# Antibody substitutions at the surface of a bacterial PIN domain protein

The antibody Fv in this example covered a largely helical surface of a bacterial PIN domain-containing protein. The site included a helix bearing both charged and nonpolar side chains, the aromatic loop that followed it, part of another helix, and the C-terminal region.

Target sequence: MKRVFLDANVLFTAAHNPSGKAALLMELAERVYWHLMTSELACEEARRNICIKFPDCLPRIEELCRSIHIVSHVHEMDCPLELPDKDKPIFMAAVQGRASHLLTGDLAHFGPFMNKASETQYIVIQTVSDFFLSFLSE

Starting Fv: VH: QVQLVQSGAEVKKPGASVKVSCKGSGYSLTGSSIHWVRQAPGQRLEWIGEIFVPLNWIRYNQKFKGRVTLTVDISASTAYMELSSLRSEDTAVYYCAREWVLNLSRYIWGQGTLVTVSS VL: DVVMTQSPLSLPVTPGEPASISCRSSQSLVTHLGTNSLNWYLQKPGQSPQLLIYGATSRVSGVPDRFSGSGSGTDFTLKISRVEAEDVGVYYCMQYSQNPFTFGQGTKVEIK

Here is the predicted structure of the unmutated complex.
């Protein structure tokens, strides 16, 4: 069973683009093909960005965050990856949740770690698109 | 162009098994779920189960659990449904249906396979 | 099991007239995304079923716009604004919210 941790930008995209791949990922989770998780920090960031950019989508981001398992976050955990301080809590929440995957669109900061599970605590870091493409290439 | 082609009609005795094949053309099955559904004469459609090919993840209608096995041969682009301990009430047309992971509105059906169970 | 109930079970229609088919579920089909886990299929005489409507309201590519789906929760409707001869057959709703997935009884649409 894939245990998939969602970064804030994935939640954000799903909330304002219901026909996109991020929303499809969540629809397929309703079929129990994989389990979704996130953190309160990711939800807060996504809700804040929705409030600014797409305020009519606030009910949707609230419902998404209500339906996804929230992993407890501990600020004092050491992060083994060289990430900006703002991104370290996201990775550490995925570790604490025992995620198999961390999905993010943040190529600037997570790009160097994409598809390098042996360097990322055996958590596959991918975009949503690459996550789906991994099924097509097998 | 994109099709599901099922194996031919079968006549079986009670207590036997049947294995229906469902061959996909066009695209690899790795991007899809394969559903199995049957329709007994004059009856509504009845869902048997699903194999989610990307993860080889299988779920069954509990009515058939223990008698039905779903499998996929990726290299042959073929899904299989095997139903054991056949009874006369298993006489039906058996369909496979394909649902694409990347586009859940894509949903095509095979032509159906008549399985007749009679002594 | 989620019980799906269609009405009417038989629907004779004059060509060019509208048709409406009801589907009710014994449980809500609303997902956490606000969509509904319900499909509509048409089985033309002698053919396998074909998908018409996905997610209660989404028309499949190639399905004529005279077909529309509506409803939410437990009550759903398929409408044909102007029935044509090629529309004859049995229409099924199916829920995919809970295992086992279940179909309605079918509604036989025929030209009178």
């Amino acid at each position: 069973m894939k245990r998939v941790f969602l970064d804030a930008n994935v939640l954000f995209t799903a909330a304002h683009n219901p026909s996109g791949k991020a929303a499809l990922l969540m629809e397929l989770a309703e079929r129990v093909y994989w389990h979704l998780m996130t953190s309160e920090l990711a939800c807060e960031e996504a809700r804040r960005n929705i409030c600014i950019k797409f305020p009519d989508c606030l009910p949707r981001i609230e419902e998404l965050c209500r339906s996804i398992h929230i992993v407890s976050h501990v600020h004092e955990m050491d992060c083994p990856l060289e990430l900006p301080d703002k991104d370290k809590p996201i990775f550490m929440a995925a570790v604490q949740g025992r995620a198999s995957h961390l999905l993010t669109g943040d190529l600037a900061h997570f790009g160097p770690f994409m598809n390098k599970a042996s360097e990322t605590q055996y958590i596959v870091i991918q975009t949503v698109s690459d996550f789906f493409l991994s099924f097509l290439s097998e | 162009q994109v099709q599901l082609v099922q194996s031919g009609a079968e006549v079986k005795k009670p207590g036997a098994s049947v294995k229906v094949s469902c061959k996909g053309s066009g695209y690899s099955l790795t991007g899809s779920s394969i559903h199995w559904v049957r329709q007994a004469p004059g009856q509504r459609l009845e869902w048997i189960g699903e194999i989610f090919v990307p993860l080889n993840w299988i779920r069954y209608n509990q009515k058939f659990k223990g008698r039905v096995t779903l499998t996929v041969d990726i290299s042959a682009s073929t899904a299989y449904m095997e139903l054991s301990s056949l009874r006369s009430e298993d006489t039906a047309v058996y369909y496979c249906a394909r649902e694409w992971v990347l586009n859940l509105s894509r949903y095509i059906w095979g032509q159906g396979t008549l399985v007749t169970v009679s002594s | 099991d989620v019980v799906m109930t269609q009405s009417p079970l038989s629907l004779p229609v004059t060509p060019g007239e509208p048709a409406s088919i009801s589907c009710r579920s014994s449980q809500s089909l609303v997902t956490h995304l606000g969509t509904n886990s319900l499909n509509w299929y048409l089985q033309k005489p002698g053919q396998s079923p074909q998908l018409l409507i996905y997610g209660a309201t989404s028309r499949v590519s190639g399905v004529p716009d005279r077909f529309s789906g509506s409803g939410s929760g437990t009550d759903f409707t398929l409408k044909i604004s102007r029935v044509e001869a090629e529309d004859v057959g049995v229409y099924y709703c199916m829920q995919y919210s809970q295992n086992p997935f279940t179909f309605g009884q079918g509604t036989k649409v025929e030209i009178k």

All structures and effects on binding were computed rather than measured. HC and LC mark the antibody's heavy- and light-chain residues, numbered sequentially along each chain, and residues without a prefix belong to the target. Each candidate was compared with the parent sequence, the best design at that point.

## HC S33K + HC R59H + LC L33N

HC S33 hydrogen-bonded to target Y33, and HC R59 to the backbone of R31. LC L33 lay against M26, E27 and L64 and made a backbone hydrogen bond to R60. Once all three were replaced, the predicted interaction was severely undermined. No reliable pose emerged to separate their effects, and the parent sequence was kept.

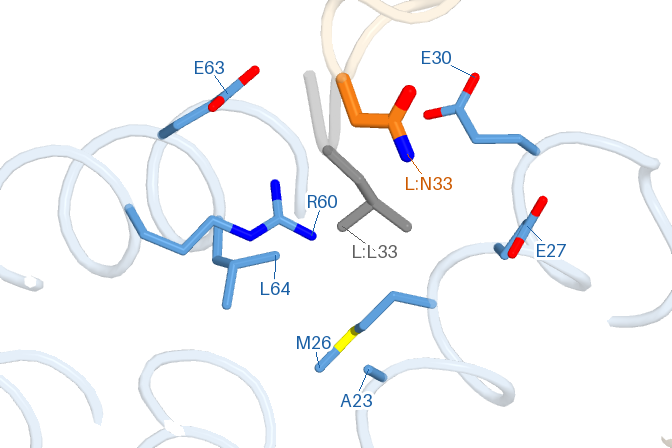
LC L33N near target M26, E27, R60 and L64, with the old side chain gray, the new one orange and target residues blue. These views use one predicted model apiece and draw its polar contacts as dashes; the text follows the consensus of the predictions, so the two can differ.

## LC H32F

LC H32 touched target E30 and S67, hydrogen-bonding to E30 through both side chain and backbone. For the phenylalanine variant, the predicted strength of binding grew. The ring gave up the side-chain bond but added contacts with M26 and L64, suggesting that covering this nonpolar patch was worth more. The substitution was carried forward.

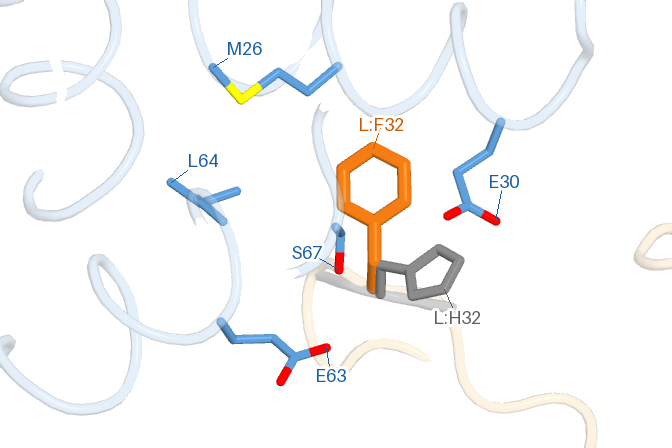
LC H32F with target M26, E30, L64 and S67.

## HC Y27R + HC F52I + HC L55V

HC F52 rested on target Y33 and W34, and HC L55 on K2, while HC Y27 had no persistent contact. This candidate was expected to bind far worse and was discarded. Its placement was uncertain, although shrinking two contacting side chains may have loosened the fit.

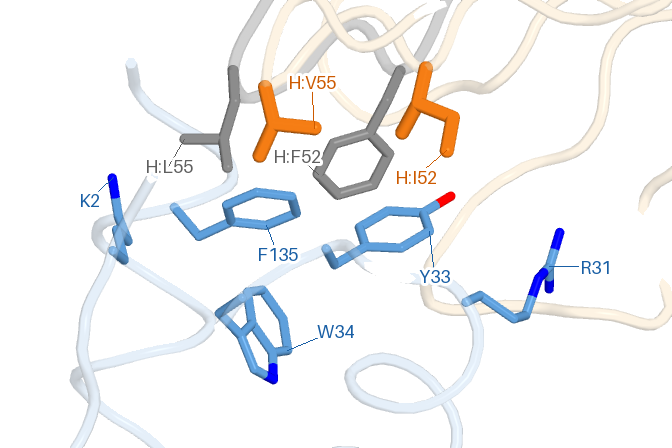
HC F52I + HC L55V with target K2, Y33, W34 and F135.

## LC S97K + LC N99Y

Neither original residue in CDR-L3 engaged the target consistently. On this prediction, the pair of substitutions would make binding stronger. LC K97 formed a salt bridge with E30, and LC Y99 lay against R31 and hydrogen-bonded to its backbone, although HC L104 lost contact with R31. The longer side chains probably reached partners that the shorter ones could not. Both entered the parent sequence, their separate contributions unknown.

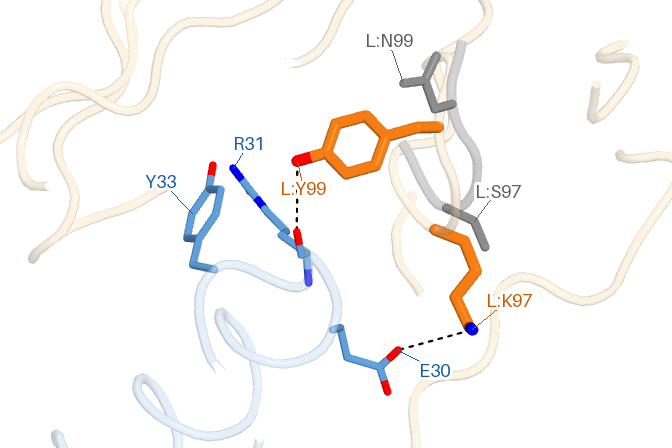
LC S97K + LC N99Y with target E30, R31 and Y33.

## HC S28Q + HC L102V

HC L102 sat against target F132 and L136, whereas HC S28 had no stable partner. Once these substitutions were made, the modelled interaction was greatly weakened. HC Q28 only grazed E138, and HC V102 kept F132 but lost L136, as did its neighbor HC V101. Poorer coverage of the C-terminal helix was the likely cause, and neither change was retained.

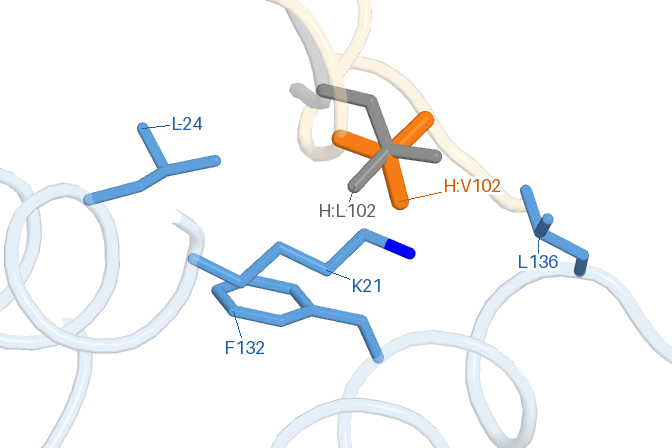
HC L102V with target L24, F132 and L136.

## HC E50W + HC P54L + LC Y96E

HC E50 touched and hydrogen-bonded to target Y33, HC P54 contacted F135 and L136, and LC Y96 brushed E27 and R31. For this candidate, computed binding strength shrank sharply, and the parent sequence stood. No dependable complex was obtained. Tryptophan might have crowded Y33, but either other substitution could also have been responsible.

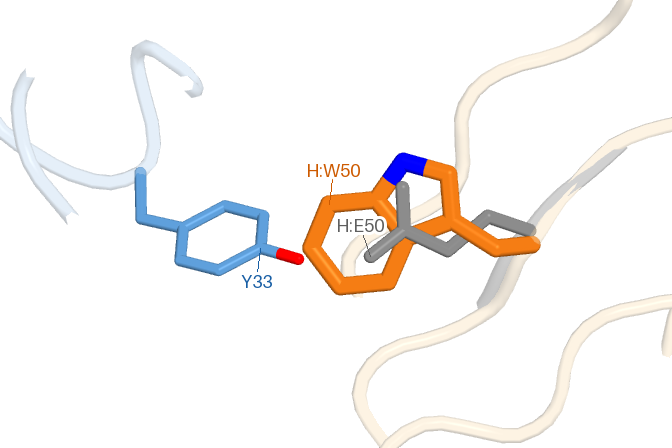
HC E50W beside target Y33, superimposed on the parent's pose.

## LC L33W

LC L33 nestled among target A23, M26, E27 and L64, with its backbone bonded to R60. The tryptophan variant was predicted to bind much worse and was set aside. The indole kept those neighbors and also touched A14 and R60, but the hydrogen bond disappeared. Its bulk may have displaced the loop, so touching more residues need not mean fitting better.

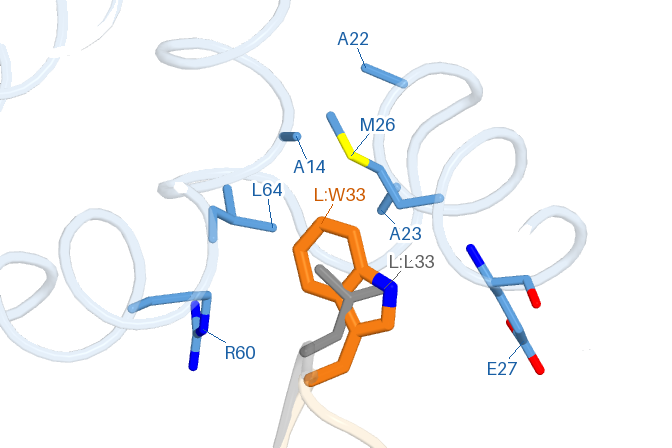
LC L33W with target A14, A23, M26, E27, R60 and L64.

## HC R59Y + LC F32W

HC R59 had no lasting contact in this parent, while LC F32 met target M26, E30, L64 and S67. On this prediction, the two substitutions would make binding far weaker, so both were dropped. The pose was unresolved, leaving crowding by tryptophan as only one possible explanation.

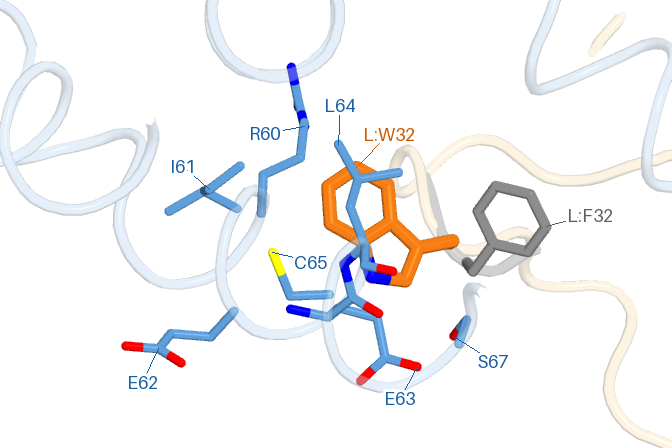
LC F32W overlaid on the parent's pose, near target E63, L64 and S67.

## HC S33K

The serine that hydrogen-bonded to target Y33 was now replaced alone. Once lysine was introduced, the predicted interaction was badly undermined, and the candidate was rejected. No convincing pose remained. A long, positive side chain may have been hard to accommodate near Y33 and the similarly charged R31.

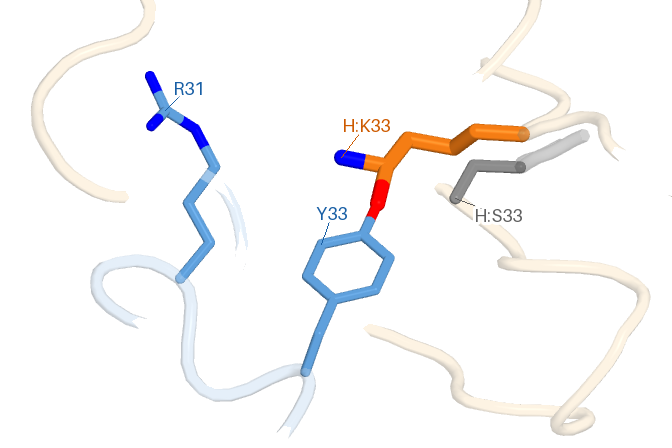
HC S33K with target R31 and Y33.

## HC S33I

The same serine, bonded to target Y33, was next changed to isoleucine. For this variant, modelled binding strength increased. Isoleucine pressed against Y33 in place of the hydrogen bond, suggesting that a compact hydrophobic group suited the ring. Elsewhere, HC L55 gained contact with F135, and HC R59 bonded to the backbones of R31 and V32. This became the parent sequence.

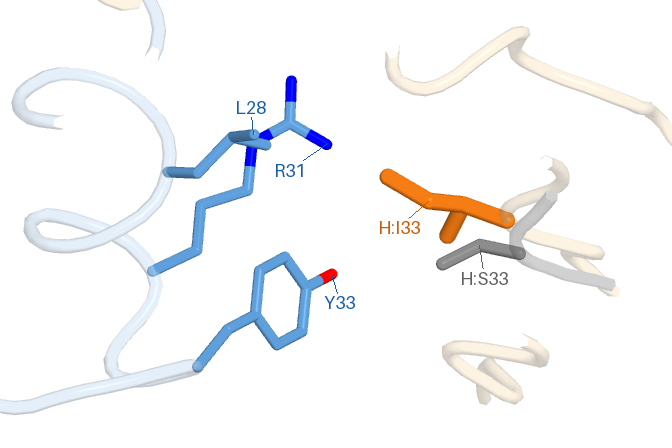
HC S33I with target L28, R31 and Y33.

## HC F52L

HC F52 lay against the target's aromatic pair, Y33 and W34. With leucine there, the Fv was expected to bind far worse. Leucine touched Y33 and F135 but missed W34. Surrounding contacts also shifted: HC E50 stopped resting on Y33 and formed a salt bridge with R31, while HC L55 lost K2. The broad, flat ring apparently organized this region better, and phenylalanine was kept.

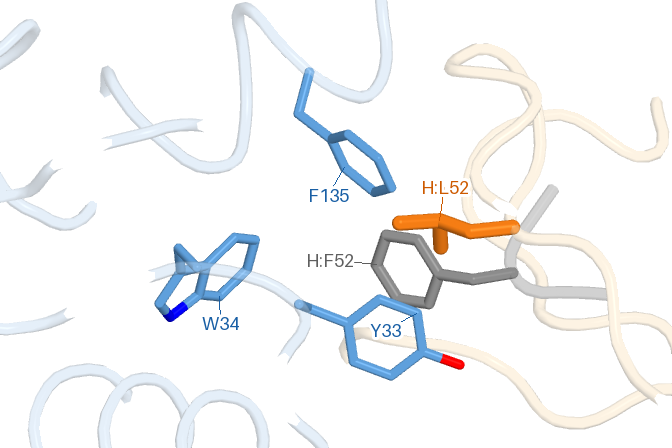
HC F52L with target Y33, W34 and F135.

## LC F101L

LC F101 made no regular contact with the target. On this prediction, leucine would leave binding about the same. It likewise found no partner, which probably explained the tolerance, although LC Y99 lost its hydrogen bond to R31. The parent sequence was unchanged.

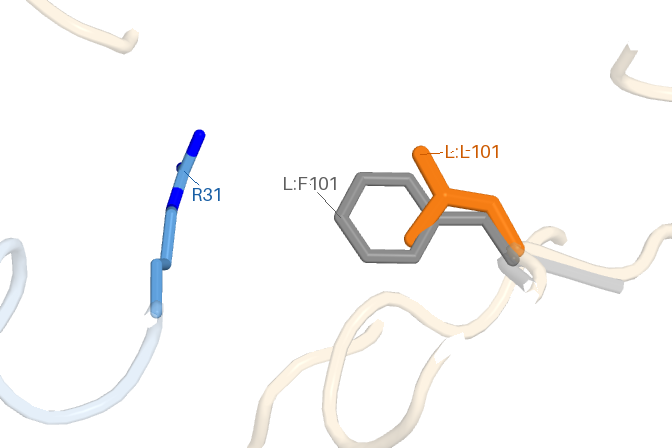
LC F101L with target R31.

## HC L102R + LC L33Y

HC L102 covered target F132 and L136, and LC L33 contacted A23, M26 and L64 while bonding to R60. Once both leucines were replaced, the computed interaction was greatly weakened, and neither substitution was adopted. The Fv could not be placed with confidence. Charge against a nonpolar patch, excess bulk at LC position 33, or both could have been the cause.

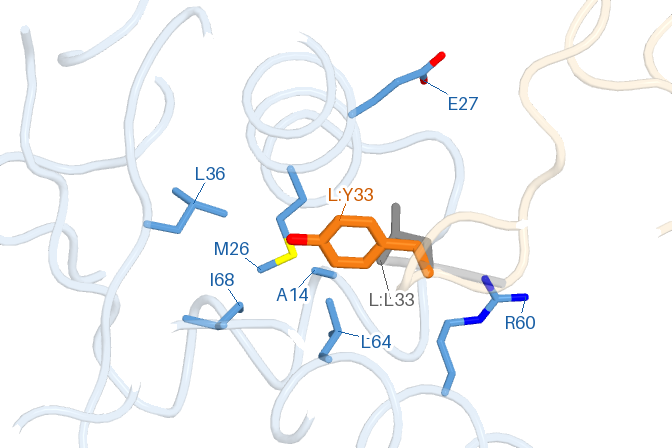
LC L33Y laid onto the parent's pose, among target A14, M26, E27, R60 and L64.

## HC W57I + LC T31Q + LC F32M

HC W57 touched target M1, LC T31 touched E30, and LC F32 met M26, A29, E30 and S67. For this candidate, predicted binding strength grew. HC I57 contacted Y33, LC Q31 stayed on E30, and LC M32 lay against M26, E30 and L64, preserving the backbone bond to E30. HC L55 also gained W34 and LC L33 gained A14, while HC R59 and LC Y96 lost contacts with R31. The nonaromatic side chains may have fitted more closely, but no single change could be credited. All three were kept.

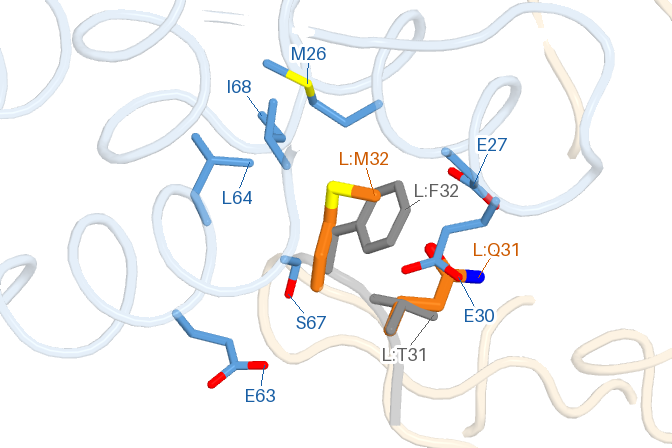
LC T31Q + LC F32M with target M26, E30, L64 and S67.

## The design and its interface

The best design overall carried HC S33I + HC W57I + LC T31Q + LC H32M + LC S97K + LC N99Y. It had a confidently modelled interface and was predicted to bind far better than the starting Fv.

Final Fv: VH: QVQLVQSGAEVKKPGASVKVSCKGSGYSLTGSIIHWVRQAPGQRLEWIGEIFVPLNIIRYNQKFKGRVTLTVDISASTAYMELSSLRSEDTAVYYCAREWVLNLSRYIWGQGTLVTVSS VL: DVVMTQSPLSLPVTPGEPASISCRSSQSLVQMLGTNSLNWYLQKPGQSPQLLIYGATSRVSGVPDRFSGSGSGTDFTLKISRVEAEDVGVYYCMQYKQYPFTFGQGTKVEIK

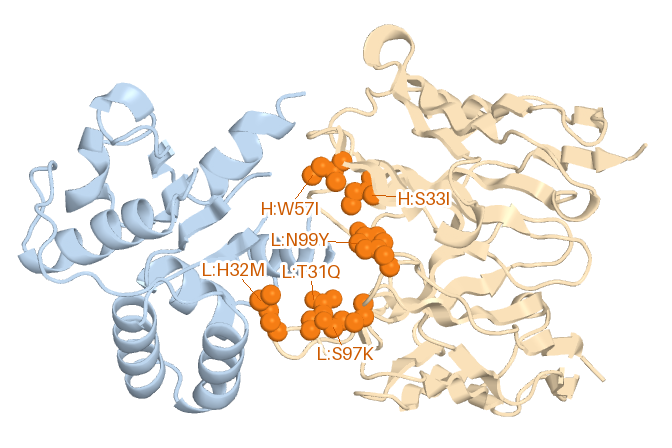
The final complex, with the target pale blue, the Fv pale orange and side chains that differ from the start as orange spheres.

The predictions favored closely fitted nonpolar side chains in three regions. Around target Y33 and W34, they preferred isoleucine at HC 33 and phenylalanine at HC 52, accompanied by HC L55, HC I57 and a hydrogen bond from HC E50. At M26 and L64, they favored phenylalanine or methionine at LC 32 and leucine at LC 33, with both backbone hydrogen bonds intact. At F132 and L136, they favored keeping HC L102, though it was never varied alone. The charged pair E30 and R31 was best matched by opposite charges, LC K97 and HC E99, with LC Y99 alongside R31.

The clearest choices to avoid, each modelled singly, were lysine at HC 33, leucine at HC 52 and tryptophan at LC 33. Shortening or charging HC 102 and placing tryptophan at HC 50 or LC 32 were also disfavored, but only on the evidence of combined substitutions.